Substitutions in a minibinder against an HTH LytTR-type domain

The target was an HTH LytTR-type domain-containing protein from a Bacteroidota bacterium.

Target sequence: MTPQPNYFGNLAPKFNNSLRSSNFSDSRNPMGGLKNYVVLKSFKEGAVVIPYDRIVRIEAAKSYSMFYFADGQRFFSSHNLSYHTKQLDNRFFQRIHKSHIINLTQVKEVLNDKVKKVILQDGSLIEVSRRKASGFLRMFRLLSASLA

Starting binder sequence: MLNLTPEEWARLQELAVETADVLKRRGINPAFFIEPGGLKIELFPIPDEDGPSDDTVSYPISSSISIEALEALFEEAKADARRLLEERRRR

A model of the two together, with the target as the first chain:
């Protein structure tokens, strides 16, 4: 079993105004170099632009959403999961449970237990609802084939 | 990464929900960025479309911050948001 290099990771980059201009993009290339990104918030002087590969999962919090990033940071959105499902590319993001959207590229393991579950790279264990299982598996297989 | 237990992380999510509910009733859509070193709260008046805002409250935190201190910060954020909303209405 290869341990994660650091479950707590390195401390995340600063996310004050640098969420708008950090190592996600340089100052001269706000969106031109990123093909798979989401704009979470717009500001007068810029936007919070997050590459897809930073997002591990999005969890429902009542009518709101909590984003879990690969570096351990979190972003709380005032939008619900349905809003984000439409916002995100379904080739990479799948709503596998009424309370969870996951990034398919962050799936570490698929368990075929009493109910289907996934383990993500952040170590979380997410149940795949029965109604979502076939769609999840189809998209996961398509993505896996395209990466092989 | 904040040094919280799983129960404390669950409580933090509840705090965020409770705070967002209060702020939305006051006409503010919050966005919280939670990281080691800082809690940053963007305060967007509920607009028709994009609401540009440079209204931000930031609270330095350490990775060892207690859940009780986080509770106090969210209470302070609600008070700061009320003050900001009142200042905008003065115009």
């Amino acid at each position: 079993m290869t341990p994660q290099p650091n479950y707590f990771g390195n401390l995340a980059p600063k996310f004050n105004n640098s969420l708008r201009s950090s190592n996600f993009s340089d100052s001269r290339n706000p969106m031109g170099g990123l093909k798979n990104y989401v704009v979470l918030k717009s500001f007068k002087e810029g936007a919070v632009v997050i590459p897809y590969d930073r997002i591990v999962r999005i969890e429902a919090a009542k009518s709101y959403s909590m984003f879990y990033f690969a570096d351990g940071q979190r972003f709380f959105s005032s939008h619900n999961l349905s809003y984000h499902t439409k916002q995100l590319d379904n080739r990479f993001f799948q709503r596998i449970h009424k309370s969870h959207i996951i990034n398919l590229t962050q799936v570490k393991e698929v368990l075929n237990d009493k109910v289907k579950k996934v383990i993500l790279q952040d170590g979380s264990l997410i149940e795949v609802s029965r109604r979502k299982a076939s769609g999840f598996l189809r998209m996961f297989r398509l993505l896996s084939a395209s990466l092989a | 990464m904040l040094n919280l237990t799983p129960e404390e992380w669950a409580r933090l999510q509840e705090l965020a929900v409770e705070t967002a509910d209060v702020l939305k009733r006051r006409g503010i859509n919050p966005a919280f960025f939670i990281e080691p070193g800082g809690l940053k709260i963007e305060l967007f008046p509920i607009p028709d479309e994009d609401g540009p805002s440079d209204d931000t409250v930031s609270y330095p935190i350490s990775s060892s911050i207690s859940i009780e201190a986080l509770e106090a910060l969210f209470e302070e954020a609600k008070a700061d948001a009320r003050r900001l909303l009142e200042e905008r209405r003065r115009r």

All structures and outcomes came from comparing computed predictions, and none was measured.

With Phe33Ser, the binder's predicted association with the target deteriorated. Phe33, on the binder's first strand, had rested against target Val48 and Phe75. Serine only grazed target Arg74 and Phe75, and the binder shifted, suggesting that this patch needed a larger nonpolar group.

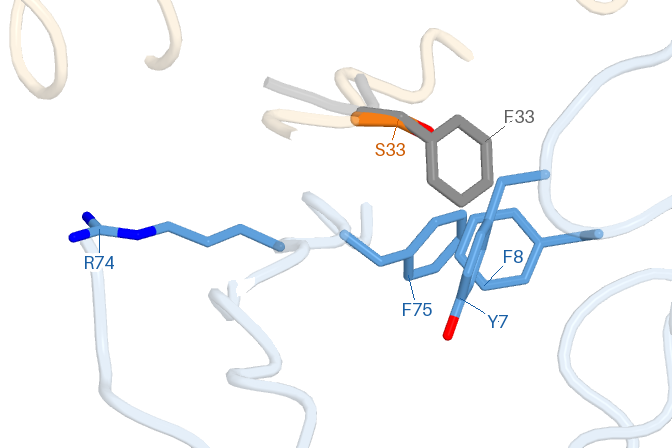
Phe33Ser near target Arg74 and Phe75, with the old binder overlaid on the new pose, the old side chain gray, the new one orange and target residues blue. Only one of the repeated predictions is pictured each time, with dashes for its possible hydrogen bonds; some don't hold up in repeat predictions, and the text doesn't count them.

Once Val17Arg, Phe44Ile and Ser53Leu were introduced, the binder was predicted to bind far more loosely. Val17, on its first helix, had nestled among target Ala61, Lys62, Tyr64 and Phe76. Second-strand Phe44 had met target Lys41 and Phe43, while loop residue Ser53 made little contact. No reliable pose emerged. Arginine may have crowded the valine's site, but its effect was not isolated.

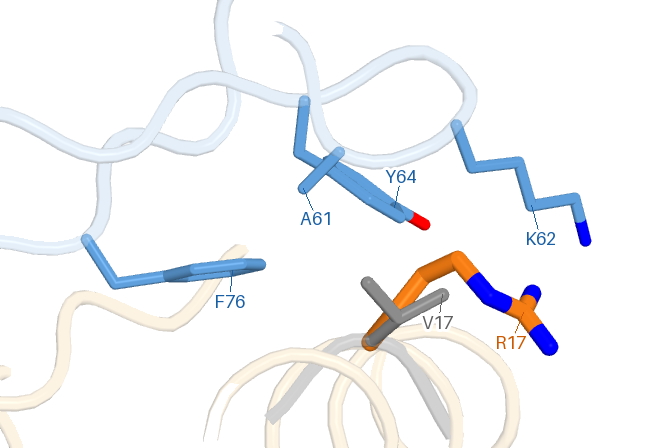
Val17Arg overlaid on the earlier pose, among target Ala61, Lys62, Tyr64 and Phe76.

The next candidate modeled was Ile34Gln, and it appeared to impair binding severely. The backbone of first-strand Ile34 had hydrogen-bonded to that of target Arg74, but the variant could not be placed confidently. Glutamine offers the same backbone groups, so the loss may have reflected isoleucine's role in stabilizing the strand.

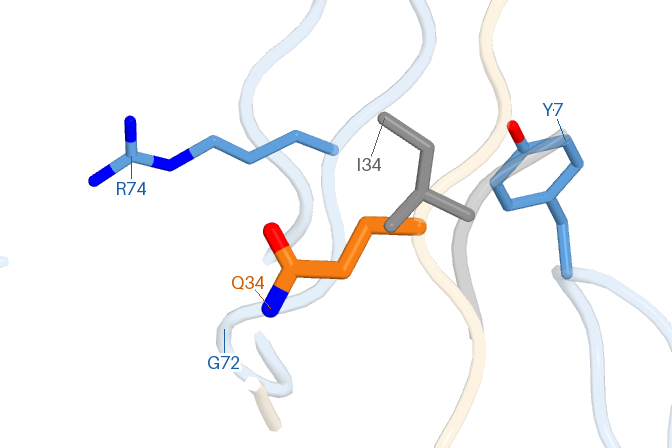
Ile34Gln beside target Tyr7, Gly72 and Arg74.

With Val17Pro, the modeled association deteriorated sharply. Valine's fit beside target Tyr64 and Phe76 gave way to an uncertain pose. Proline lacks a backbone amide hydrogen and probably distorted the binder's helix.

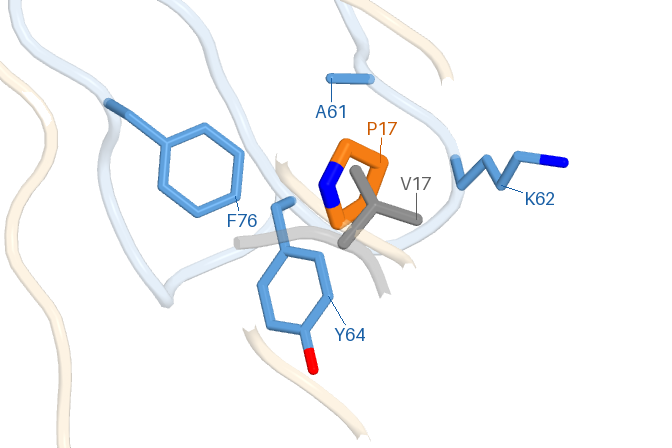
Val17Pro among target Ala61, Lys62, Tyr64 and Phe76.

Once Gln13Phe was made, the binder was expected to bind more loosely. Gln13, on the first helix, had touched target Ala61 and Met66 and hydrogen-bonded to target Tyr68. A phenyl ring cannot make that bond, which may explain why no dependable pose was found.

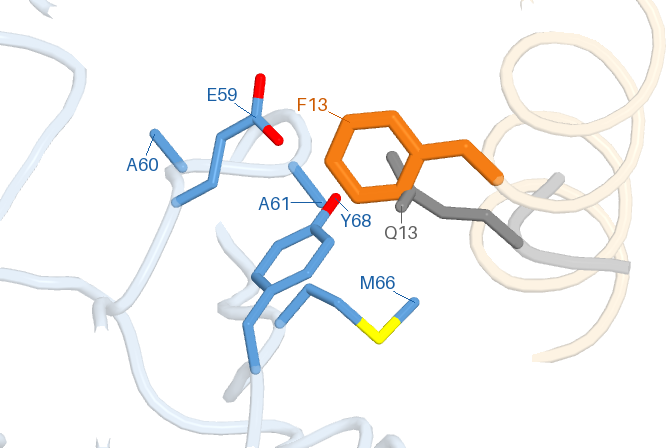
Gln13Phe near target Ala61, Met66 and Tyr68.

Modeled together, Gln13Asn, Pro30Trp and Asp50Glu appeared to impair binding greatly. First-strand Pro30 had only brushed target Phe76 and Ser78, and loop residue Asp50 had no steady partner. The new pose was uncertain. Asparagine may have fallen short of target Tyr68, or tryptophan may have crowded the interface.

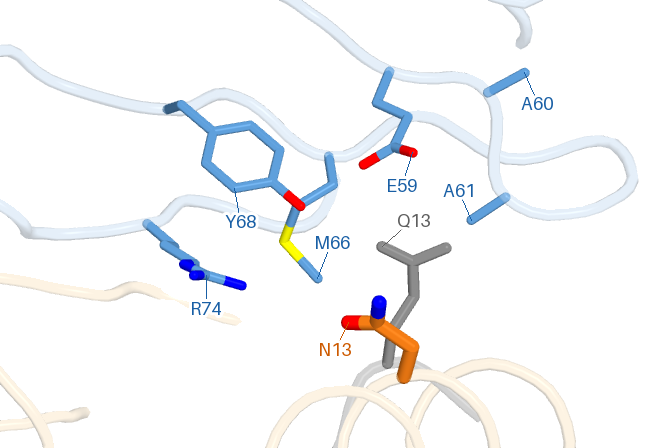
Gln13Asn overlaid on the earlier pose, near target Ala61, Met66 and Tyr68.

With Ala16Met, the predicted association improved greatly. From the first helix, alanine had reached only target Phe76, whereas methionine also reached target Met66, probably filling spare hydrophobic space. As the binder shifted, its Pro36 met target Gln73 and its Ser53 gained a backbone hydrogen bond to target Ser42, although its Phe44 left target Phe43. This became the best design so far and the basis for further substitutions.

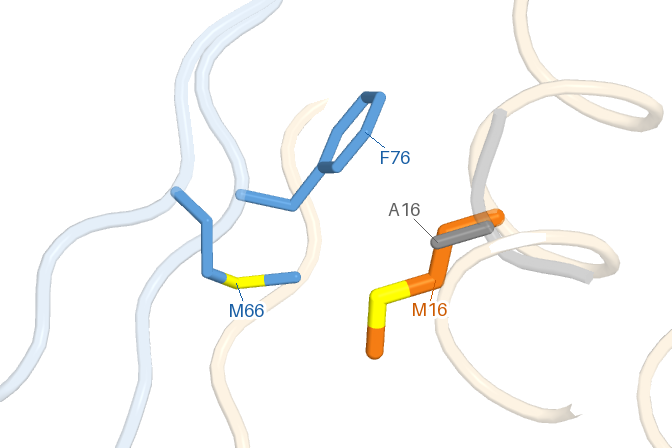
Ala16Met beside target Met66 and Phe76.

Once Val17Gly was added, the binder was predicted to bind much more loosely. No trustworthy pose remained. Glycine removed the side chain that had lain against target Tyr64 and Phe76, and may have loosened the helix. Together with the arginine and proline variants, this suggested a need for a compact nonpolar group on an intact helix.

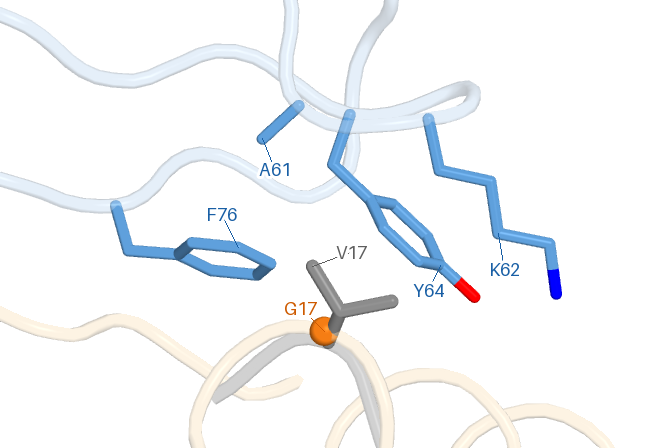
Val17Gly overlaid on the earlier pose, among target Ala61, Lys62, Tyr64 and Phe76.

What was modeled next was Phe32Leu, and it appeared to weaken binding severely. Like phenylalanine, leucine at this first-strand position touched target Phe76 and hydrogen-bonded to its backbone. The binder shifted, but the retained contacts did not explain so large a loss.

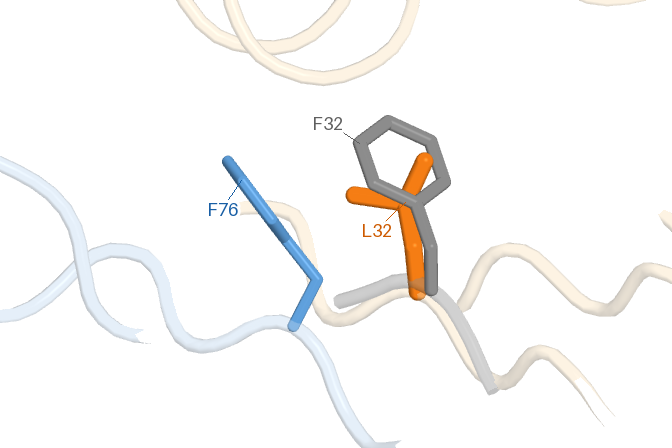
Phe32Leu against target Phe76, with the old binder overlaid on the new pose.

With Asp21Leu, the computed association deteriorated badly. Asp21, on the first helix, had formed a salt bridge with target Lys62 and a hydrogen bond with target Tyr64. Leucine's side chain could supply neither, which probably contributed to the lack of a reliable pose.

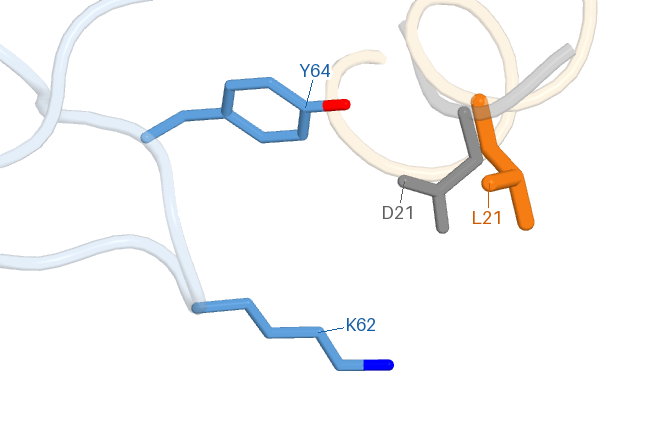
Asp21Leu near target Lys62 and Tyr64.

Once Phe32Leu, Phe33Tyr and Glu35Met were placed in the first strand, the binder was expected to bind far more loosely. Leu32 kept its contacts with target Phe76. Tyr33 retained target Phe75 but exchanged Phe69 for Phe8, and Met35 met target Phe8 and Gln73 where glutamate had made little contact. Contacts with target Ser78 and Ser42 disappeared. Phe32Leu, very costly alone, could have accounted for the result.

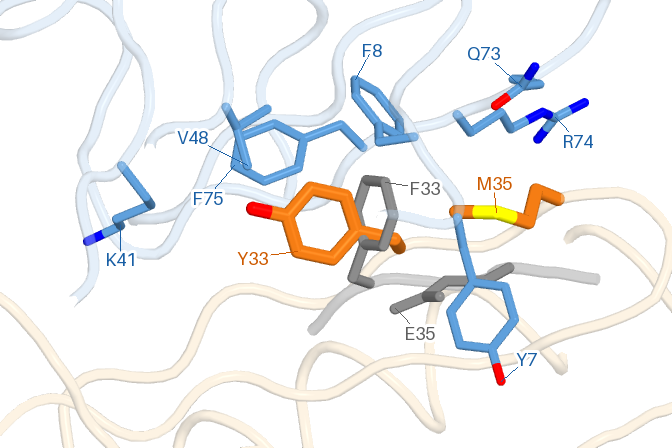
Phe33Tyr and Glu35Met near target Phe8, Gln73 and Phe75.

A candidate modeled with Phe32Val, Lys40Leu and Glu49Pro appeared to impair binding. Val32 preserved the contacts with target Phe76. Second-strand Leu40 reached target Phe15, where lysine had only skimmed target Lys41, while the loop proline gave up glutamate's contact with target His79. In the shifted pose, binder Asp21 gained a backbone hydrogen bond with target Tyr64 but lost its salt bridge to target Lys62. No single cause could be separated.

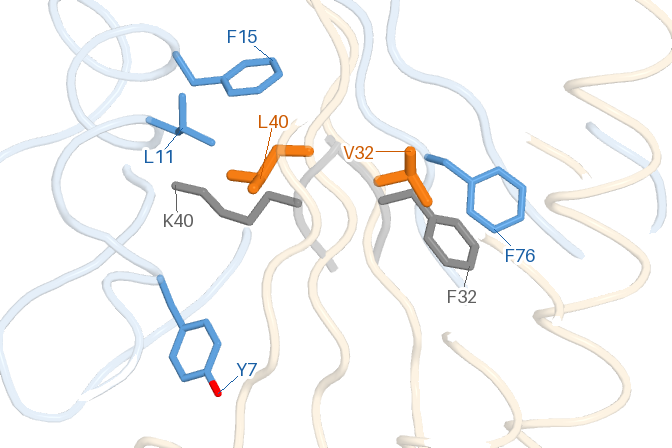
Phe32Val and Lys40Leu near target Phe76 and Phe15, with the old binder overlaid on the new pose.

With Ala31Val, the predicted association weakened. Both side chains at this first-strand site touched target Phe75. Binder Ile34 gained packing against target Arg74, while binder Ser53 lost its backbone bond to target Ser42. There may have been too little room for a branched side chain.

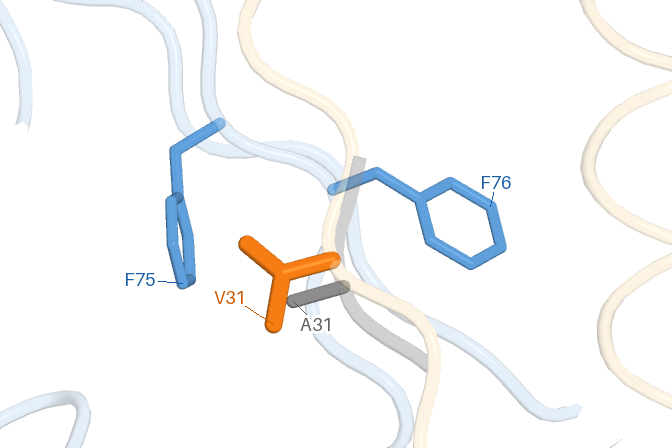
Ala31Val beside target Phe75 and Phe76, with the old binder overlaid on the new pose.

Once Glu42Ala was made, the binder was predicted to bind about as before. Second-strand Glu42 had touched target Phe43 and formed a salt bridge with target Lys41, whereas alanine had no lasting contact. Gains in the shifted pose, at target Tyr64, Arg74 and Phe43, may have compensated. The substitution was not kept.

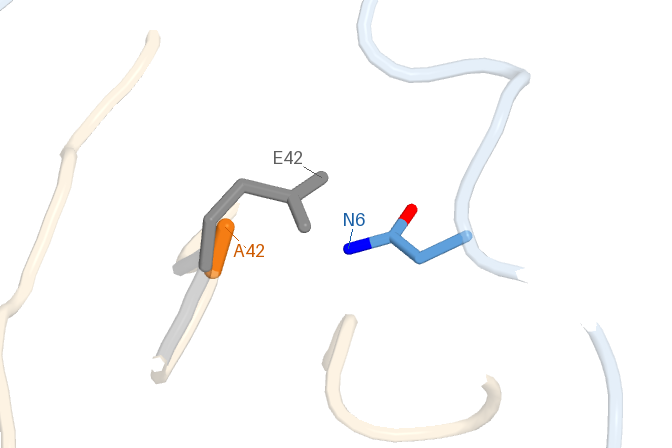
Glu42Ala with target Asn6, the old binder overlaid on the new pose.

When Asp21Asn, Phe33Tyr and Ser53Asn were modeled, they appeared to impair binding. Asn21 still hydrogen-bonded to target Tyr64 but lacked the charge for a salt bridge to target Lys62. Tyr33 kept target Phe75 but lost Phe69, and Asn53 lost the backbone bond to target Ser42. The binder also shifted, so the missing charge was only one possible cause.

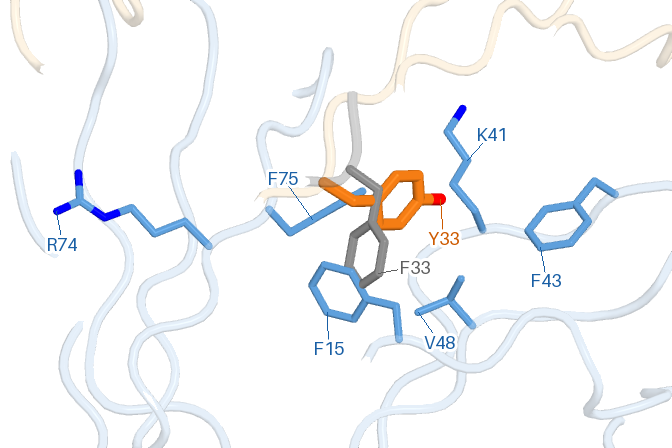
Phe33Tyr near target Val48, Arg74 and Phe75, with the old binder overlaid on the new pose.

With Asn29Asp, Phe33Leu and Glu42Gly, the modeled association improved. First-strand Asn29 had simply touched target Ser78, whereas aspartate hydrogen-bonded to it and formed a salt bridge with target Lys41, the partner given up by Gly42. Leu33 kept target Phe75 and traded Phe69 for Phe8 and Leu11. The shifted binder also gained contacts at target Tyr64, Arg74 and Ser78. The relocated charge and new hydrophobic packing may both have helped, and all three substitutions entered the best design so far.

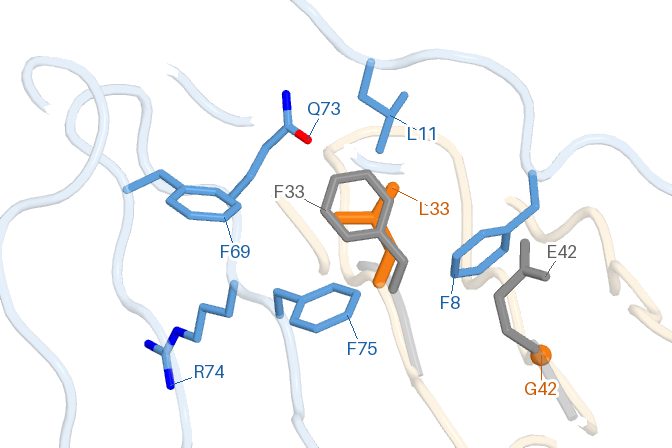
Phe33Leu and Glu42Gly near target Phe8, Leu11 and Phe75, with the old binder overlaid on the new pose.

Once Phe32Ala, Leu33Trp and Pro36Leu were added, the binder was expected to bind more loosely. Ala32 kept the backbone bond to target Phe76 but no longer packed against it. Trp33 retained only target Phe75, and loop residue Leu36 scarcely reached target Gln73. Binder Phe44 also left target Lys41 and Phe43, so the cost probably reflected thinner packing at several sites.

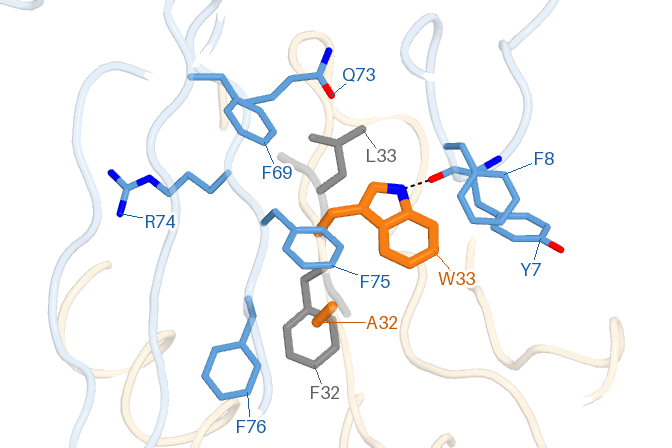
Leu33Trp and Phe32Ala near target Phe8, Phe75 and Phe76.

What was modeled here was Ser53Gln, and it appeared to leave binding essentially unaffected. Ser53 had by now paired with the backbone of target Lys44, while glutamine found no steady partner, and binder Thr56 lost a hydrogen bond to target Asn6. These bonds apparently contributed little, and the substitution was not retained.

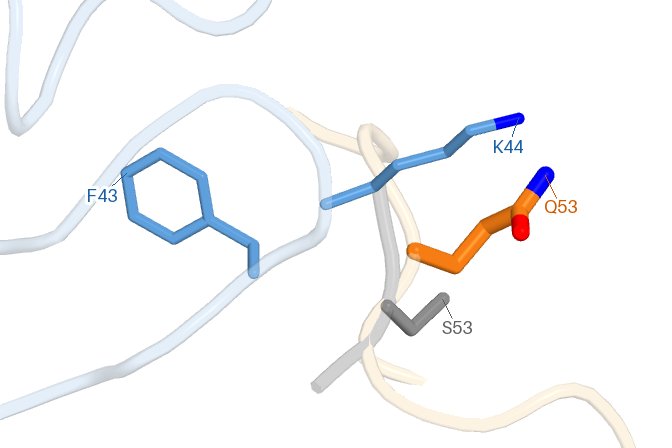
Ser53Gln near target Phe43 and Lys44.

The best design overall carried Ala16Met, Asn29Asp, Phe33Leu and Glu42Gly. It had a confidently modeled interface and was predicted to bind far better than the starting binder.

Final sequence: MLNLTPEEWARLQELMVETADVLKRRGIDPAFLIEPGGLKIGLFPIPDEDGPSDDTVSYPISSSISIEALEALFEEAKADARRLLEERRRR

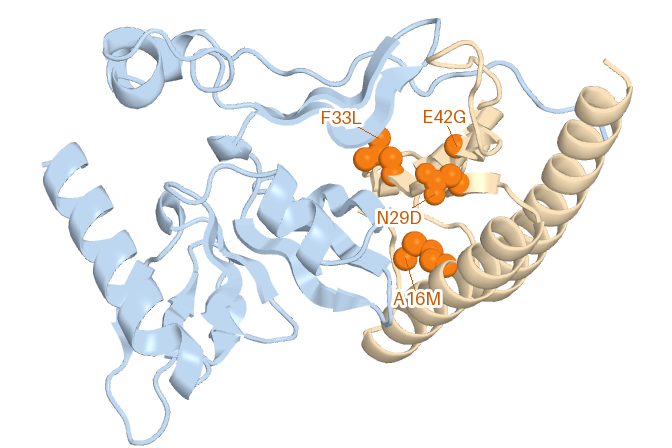
The final complex, with the target pale blue, the binder pale orange and the side chains that differ from the start as orange spheres.

The predictions favored a binder whose first helix covered target Tyr64, Met66 and Phe76 while its first strand paired with the backbone of target Arg74 and Phe76. On the helix, they favored a long nonpolar methionine at 16, the only gain traced to one substitution, along with compact valine at 17, glutamine at 13 and aspartate at 21. On the strand, they favored small alanine at 31, aromatic phenylalanine at 32, hydrophobic leucine or phenylalanine at 33 and isoleucine at 34. An aspartate at 29, facing target Lys41, belonged to a favorable combination, while binder positions 42 and 53 tolerated change.

The predictions argued against proline or glycine at 17, replacing the polar residues at 13 and 21 with hydrophobic ones, putting polar residues at 33 or 34, adding bulk at 31, and removing the ring at 32.